The target is a plastocyanin/azurin family copper-binding protein from Aliamphritea.

Target sequence: MKISLMLVVVMGLAGVNSFAQEYEIGQKNKEFTVKELTVRVGDKMTFTNQDPFFHNIYSLSESQSFDLGSYPKGNQRSVVAEKPGTLTVECAIHPNMQMTIHVEE

Starting binder sequence: QNNFNYSMEMLRDIFETLREMYKDDPRMGRAVEEAARRFEGMSDPREARRLAALLIRVLIELRRIEREEEEEEAQ

In silico complex, binder last:
Amino acid sequence: MKISLMLVVVMGLAGVNSFAQEYEIGQKNKEFTVKELTVRVGDKMTFTNQDPFFHNIYSLSESQSFDLGSYPKGNQRSVVAEKPGTLTVECAIHPNMQMTIHVEE
Amino acid sequence: QNNFNYSMEMLRDIFETLREMYKDDPRMGRAVEEAARRFEGMSDPREARRLAALLIRVLIELRRIEREEEEEEAQ
Repeated sequence: MKISLMLVVVMGLAGVNSFAQEYEIGQKNKEFTVKELTVRVGDKMTFTNQDPFFHNIYSLSESQSFDLGSYPKGNQRSVVAEKPGTLTVECAIHPNMQMTIHVEE
Repeated sequence: QNNFNYSMEMLRDIFETLREMYKDDPRMGRAVEEAARRFEGMSDPREARRLAALLIRVLIELRRIEREEEEEEAQ
């Protein structure tokens, strides 16, 4: 009885174990191939330029701000979700290119 | 060679965006066209790359200012 209660408490405290996921988002025709995405803290988002011209990736979001520079067709840039919240990700070169990433714990 | 074409293509896209942004502002529109003319005379890929990086930072800062104005209007 005491062993069973302690095992239940330990399993409850261990929580749900999950591996980090990787998401690939394309940039094509001056748009993101995914406009809205939900991820968890620790997940990796990889942006691939599928256009014959340059793209940039940046975010001014309070939870996590970044600028991953500019890159040509076939190149990639990646960022790891560090904090819960909403990331608005944009291309600085093409002002109508925007997507939303919801980051959960 | 490839770095020069790379940087020039990026700059052309940036200047296209700036032209659209300021199409109804004669003073800024003239400044954008003057900058674009000097860009077309560029032959040094390091200079073109530096200009592209600078203009990207300007575009991001302009977006930051726009967001701050939108937030103030929403209060």

All structures and effects on binding described here are computed predictions, not laboratory measurements.

## Design 1: R63H

In the binder's third helix, R63 rests against target L60 and forms a salt bridge with target E90. R63H replaces it with a shorter, largely neutral side chain. The predicted result is weaker binding than that of the starting design, which stays in place.

H63 touches target Y58 and A92 and hydrogen-bonds to the A92 backbone, but the salt bridge is gone, and binder R67 also leaves L60. The new contacts apparently cannot replace arginine's reach and charge.

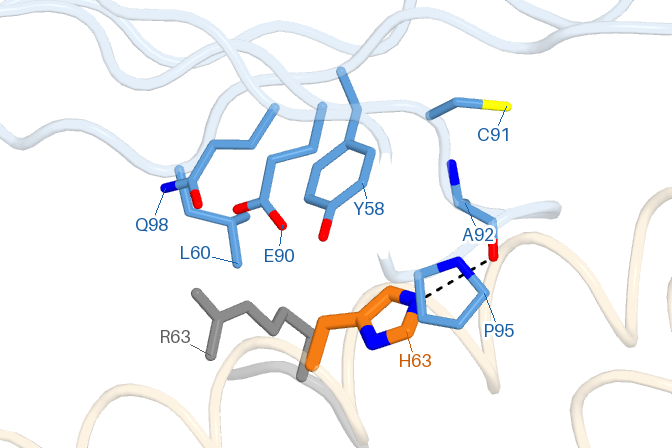
R63H, with the old side chain in gray, the new one in orange and target residues, including Y58, L60, E90 and A92, in blue. These views use one predicted model apiece and draw its polar contacts as dashes; the text follows the consensus of the predictions, so the two can differ.

## Design 2: L59F

L59F enlarges a third-helix residue that only grazes target A92. The substitution leaves predicted binding about where it was and is not kept.

The ring settles against A92 and binder D13 gains a hydrogen bond to the target's F54 backbone, while binder M10 loses target I93. The gains and the loss may simply cancel.

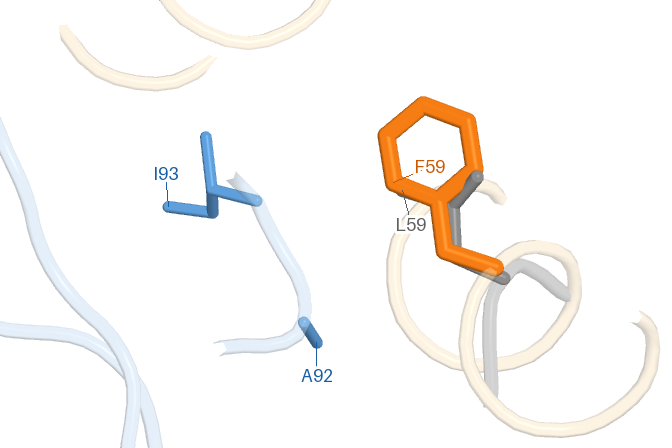
L59F beside target A92 and I93.

## Design 3: R63Y

R63Y puts an aromatic ring in place of the arginine that meets target L60 and E90. This variant is expected to bind far less avidly than the starting design and is dropped.

No reliable bound arrangement emerges. Like histidine, tyrosine offers E90 no full positive charge, and its rigid bulk may be harder to accommodate.

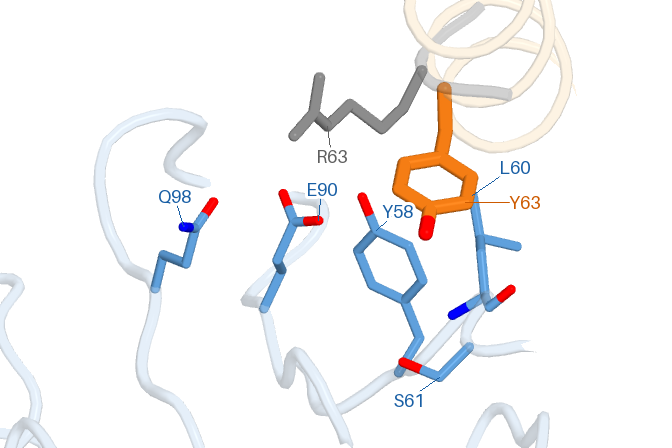
R63Y, laid onto the earlier pose, with target Y58, L60 and E90.

## Design 4: I56W

Binder I56, in the third helix, lies against A92 and I93 in a target loop. Following I56W, the modelled complex shows severely impaired binding, so isoleucine stays.

The binder has no dependable placement on the target. Tryptophan is probably too large for this close hydrophobic contact.

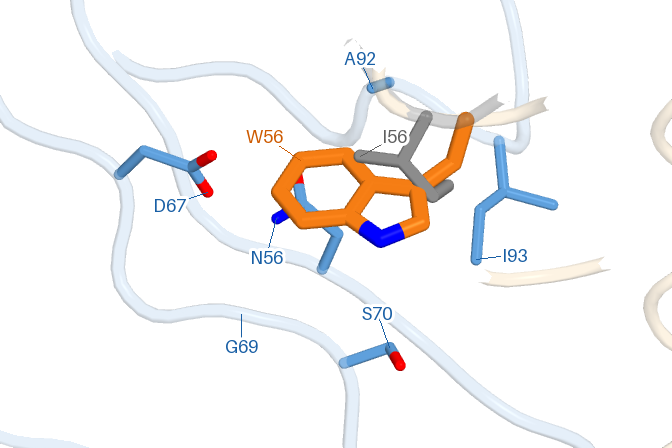
I56W among target N56, D67, S70, A92 and I93.

## Design 5: R63E

R63E reverses the charge of the binder residue that touches target L60 and pairs with target E90. Carrying it, the binder is predicted to bind far worse than the starting design, and the substitution is discarded.

The complex cannot be modelled with confidence. Glutamate would turn an attraction to E90 into a repulsion. Together, histidine, tyrosine and glutamate suggest that this position needs a long, positively charged side chain.

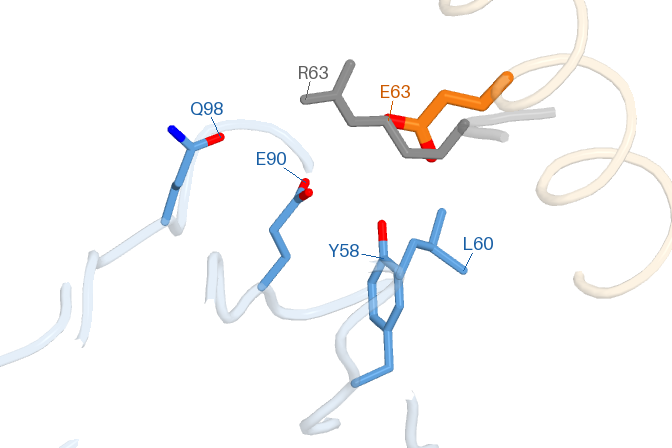
R63E, laid onto the earlier pose, near target L60 and E90.

## Design 6: M10H

M10, in the binder's first helix, contacts target F54 and I93. On this prediction, M10H would make binding stronger, and the variant becomes the best design so far.

H10 touches only F54, and the binder shifts. Its I14 now meets F54, and its T17 and L18 meet I93, although T17 leaves target P95 and R67 loses its salt bridge to target E90. The benefit may come from seating more of the first helix against these hydrophobic target residues.

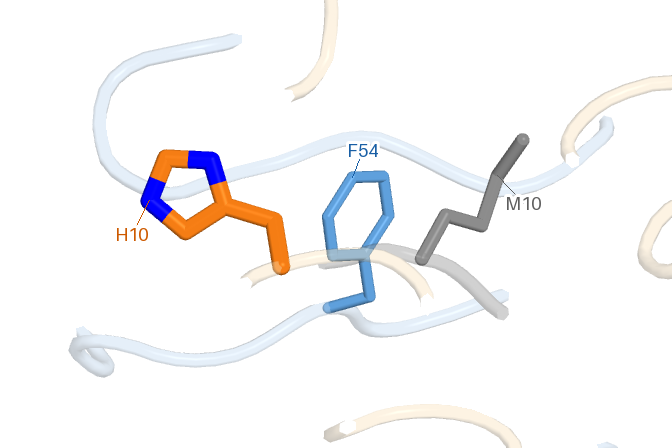
M10H beside target F54, with the old binder laid onto the new pose.

## Design 7: T17V

Binder T17 now rests on target I93 from the first helix, and T17V exchanges its hydroxyl for a methyl group. The computed result is a loss in binding relative to the best design so far, so threonine remains.

V17 only brushes I93. The binder moves, bringing H10 to target S70 and I93 but taking I14, L18 and M21 off target F54, I93 and P95, respectively. A more hydrophobic side chain seems here to yield poorer packing overall.

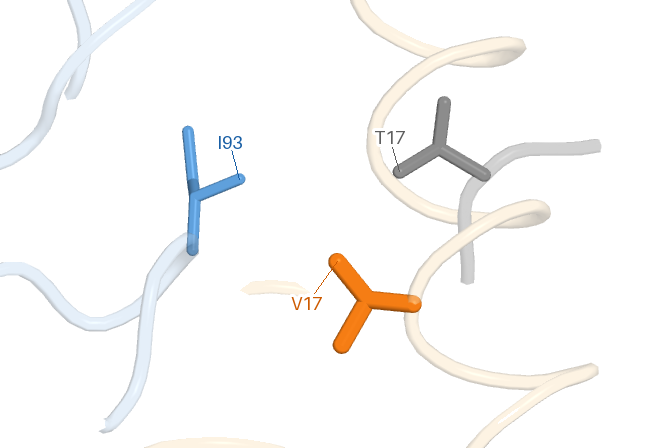
T17V beside target I93, with the old binder laid onto the new pose.

## Design 8: S43R

S43R alters a binder loop residue that has no lasting contact with the target. It improves predicted binding and joins M10H in the best design so far.

R43 makes no lasting contact either. An unfavorable approach between binder E71 and target E62 disappears, so an indirect electrostatic effect is possible, but the contacts do not establish the cause.

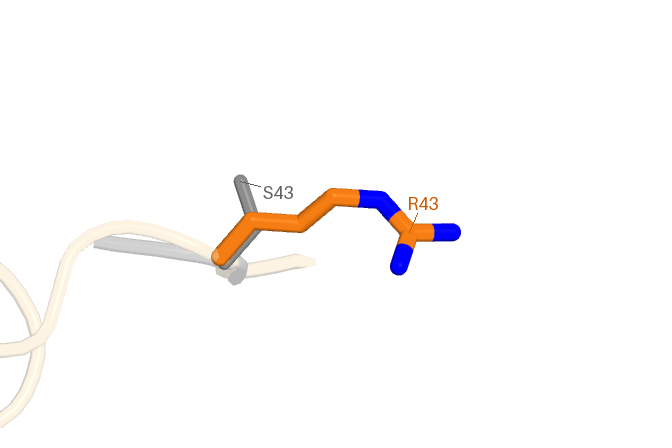
S43R, with no target residue close enough to be drawn.

## Design 9: H10M

H10M restores methionine where the binder's histidine touches target F54, with R43 now present. The variant is predicted to bind far less avidly than the best design so far and is set aside.

M10 contacts target F54 and S70, and in the shifted pose binder D13 and T17 hydrogen-bond to the target backbone. However, I14, L18 and M21 lose target F54, I93 and H94, respectively. This supports the idea that histidine helps through the placement of the whole helix.

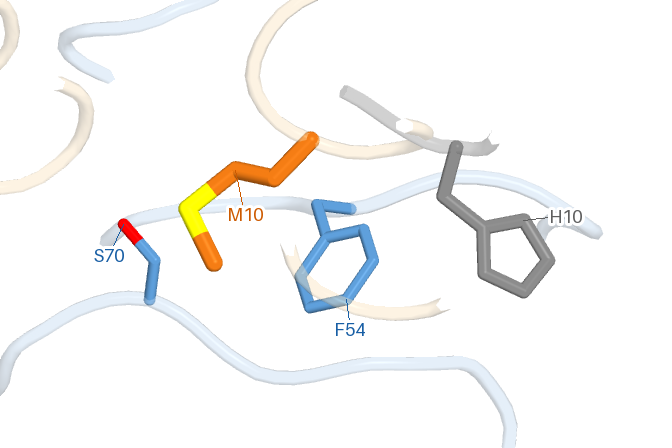
H10M with target F54 and S70, the old binder laid onto the new pose.

## Design 10: S7I

Binder S7 sits in the loop before the first helix, without a consistent target partner. Following S7I, the complex shows essentially unchanged predicted binding, and serine is retained.

I7 reaches target F54, but the binder shifts and its Y6 and I14 leave that ring. Binder H10 and T17 gain hydrogen bonds to target S70 and the I93 backbone. The contacts appear to be traded with no net benefit.

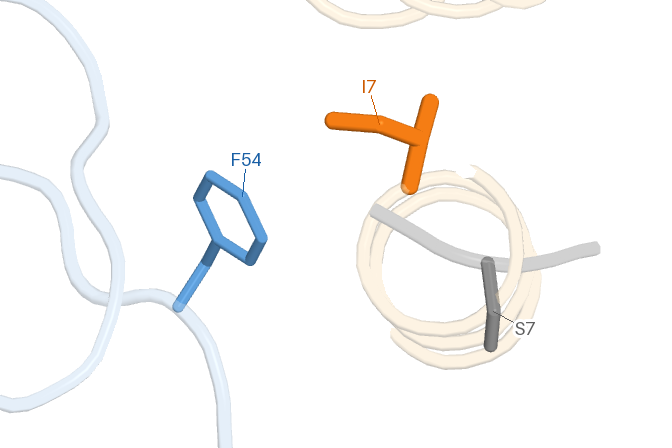
S7I beside target F54, with the old binder laid onto the new pose.

## Design 11: Y22M

Y22, in the binder's first helix, touches target P95 and hydrogen-bonds to the target's A92 backbone. Carrying Y22M, the binder is expected to bind like the best design so far, which is left unchanged.

M22 finds no stable partner. The pose moves, and binder I14, T17 and L18 lose packing, while H10 and T17 gain the same hydrogen bonds as with S7I. These may compensate, so the tyrosine's contacts look dispensable.

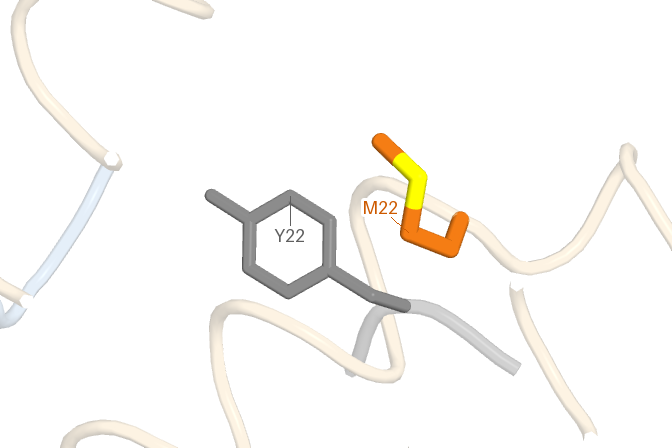
Y22M, with the old binder laid onto the new pose and no target residue close enough to be drawn.

## Design 12: A53D

A53D places a carboxylate at a third-helix position that has no persistent target contact. According to the prediction, it would strengthen binding, and it is carried forward with M10H and S43R.

D53 hydrogen-bonds to target S70, a polar partner that alanine's methyl group cannot satisfy. Binder L11 and R49 also gain target F54, and I14 gains I93, while M21 leaves target H94 and Y22 loses its hydrogen bond. The new bond and added packing plausibly outweigh those losses.

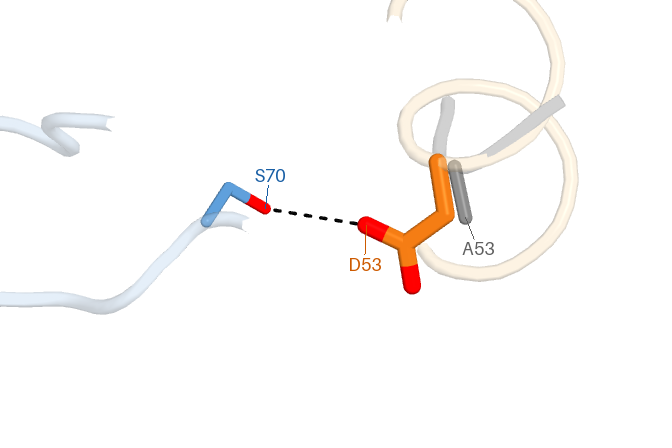
A53D with target S70.

## Design 13: H10M

With D53 in place, binder H10 still rests on target F54. For H10M in this setting, the computed result is a large loss in binding against the best design so far, and histidine stays.

M10 touches target F54, S70 and I93, but the pose shifts, pulling binder L11 and I14 from F54 and L18 from I93. Once more, methionine's own extra contacts seem to come at its neighbors' expense.

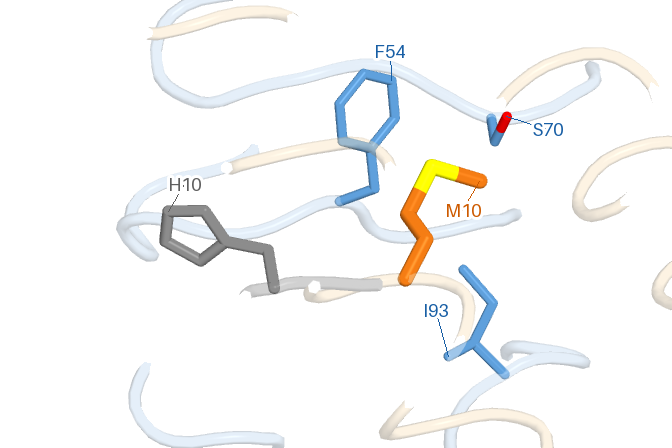
H10M with target F54, S70 and I93, the old binder laid onto the new pose.

## Design 14: T17V

T17V is applied to the D53-containing binder, whose T17 lies against target I93. The substitution sharply impairs predicted binding and is not adopted.

V17 keeps that contact, yet the binder shifts: L11 leaves target F54, and I14 leaves both F54 and I93. New hydrogen bonds from binder H10 and R63 do not appear to compensate. Both valine variants disturb the helix's packing, though the contacts do not show why threonine holds it better.

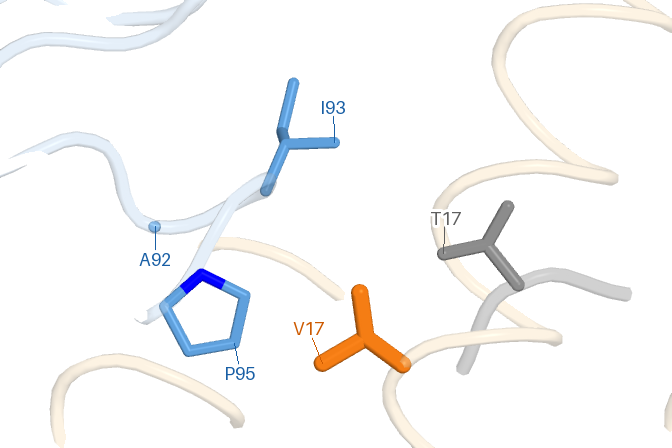
T17V near target A92, I93 and P95, with the old binder laid onto the new pose.

## Design 15: I60A

I60, in the binder's third helix, sits against target Y58, D67 and A92. I60A trims it to a methyl group. The variant is expected to bind far less avidly than the best design so far, so isoleucine is kept.

No convincing docked position is found. Alanine probably leaves a gap where isoleucine bridges the target's strands and its A92 loop.

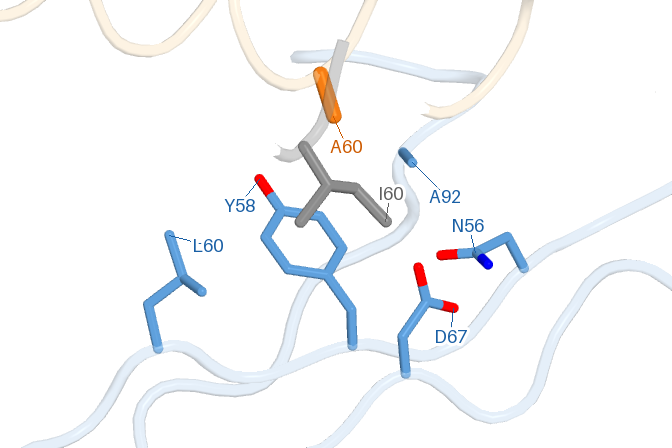
I60A among target Y58, D67 and A92.

## Design 16: N2L

N2, in the loop at the binder's N-terminus, has no regular contact with the target. Following N2L, modelled binding is about the same, and the substitution is not retained.

L2 only skims target K73, likely too peripheral a contact to matter.

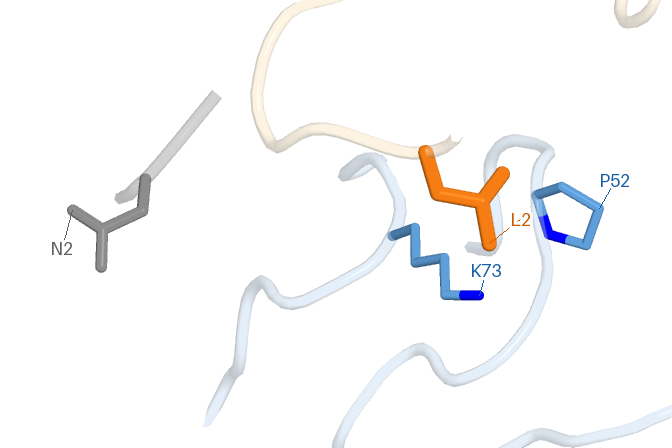
N2L near target P52 and K73, with the old binder laid onto the new pose.

The best design overall carries M10H, S43R and A53D. It has a confidently modelled interface and is predicted to bind far better than the starting design.

Final binder sequence: QNNFNYSMEHLRDIFETLREMYKDDPRMGRAVEEAARRFEGMRDPREARRLADLLIRVLIELRRIEREEEEEEAQ

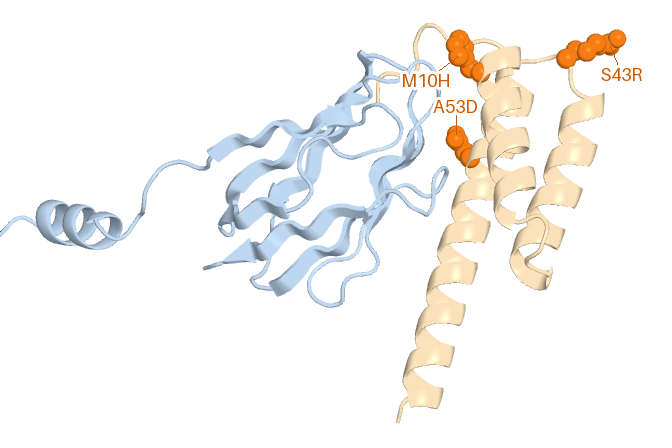
The whole final complex, with the target in pale blue, the binder in pale orange and the side chains that differ from the start as orange spheres.

Against this target, the predictions favor a first helix that covers the hydrophobic loop residues F54, I93 and P95. Binder H10, L11 and I14 meet F54, while I14, T17 and L18 meet I93, and M21 and Y22 meet P95. Histidine is preferred to methionine at position 10, and threonine to valine at 17, apparently for how they seat the helix.

In the third helix, the predictions favor medium-sized hydrophobic side chains at 56 and 60, against target I93, A92 and Y58. They also favor aspartate at 53 to hydrogen-bond with target S70, and arginine at 63, which shares target L60 and E90 with binder R67. Arginine at loop position 43 helps without a direct contact.

The changes to avoid are tryptophan's bulk at 56, alanine's small size at 60, and loss or reversal of the charge at 63. Larger hydrophobic residues at 2, 7 or 59 bring no predicted gain.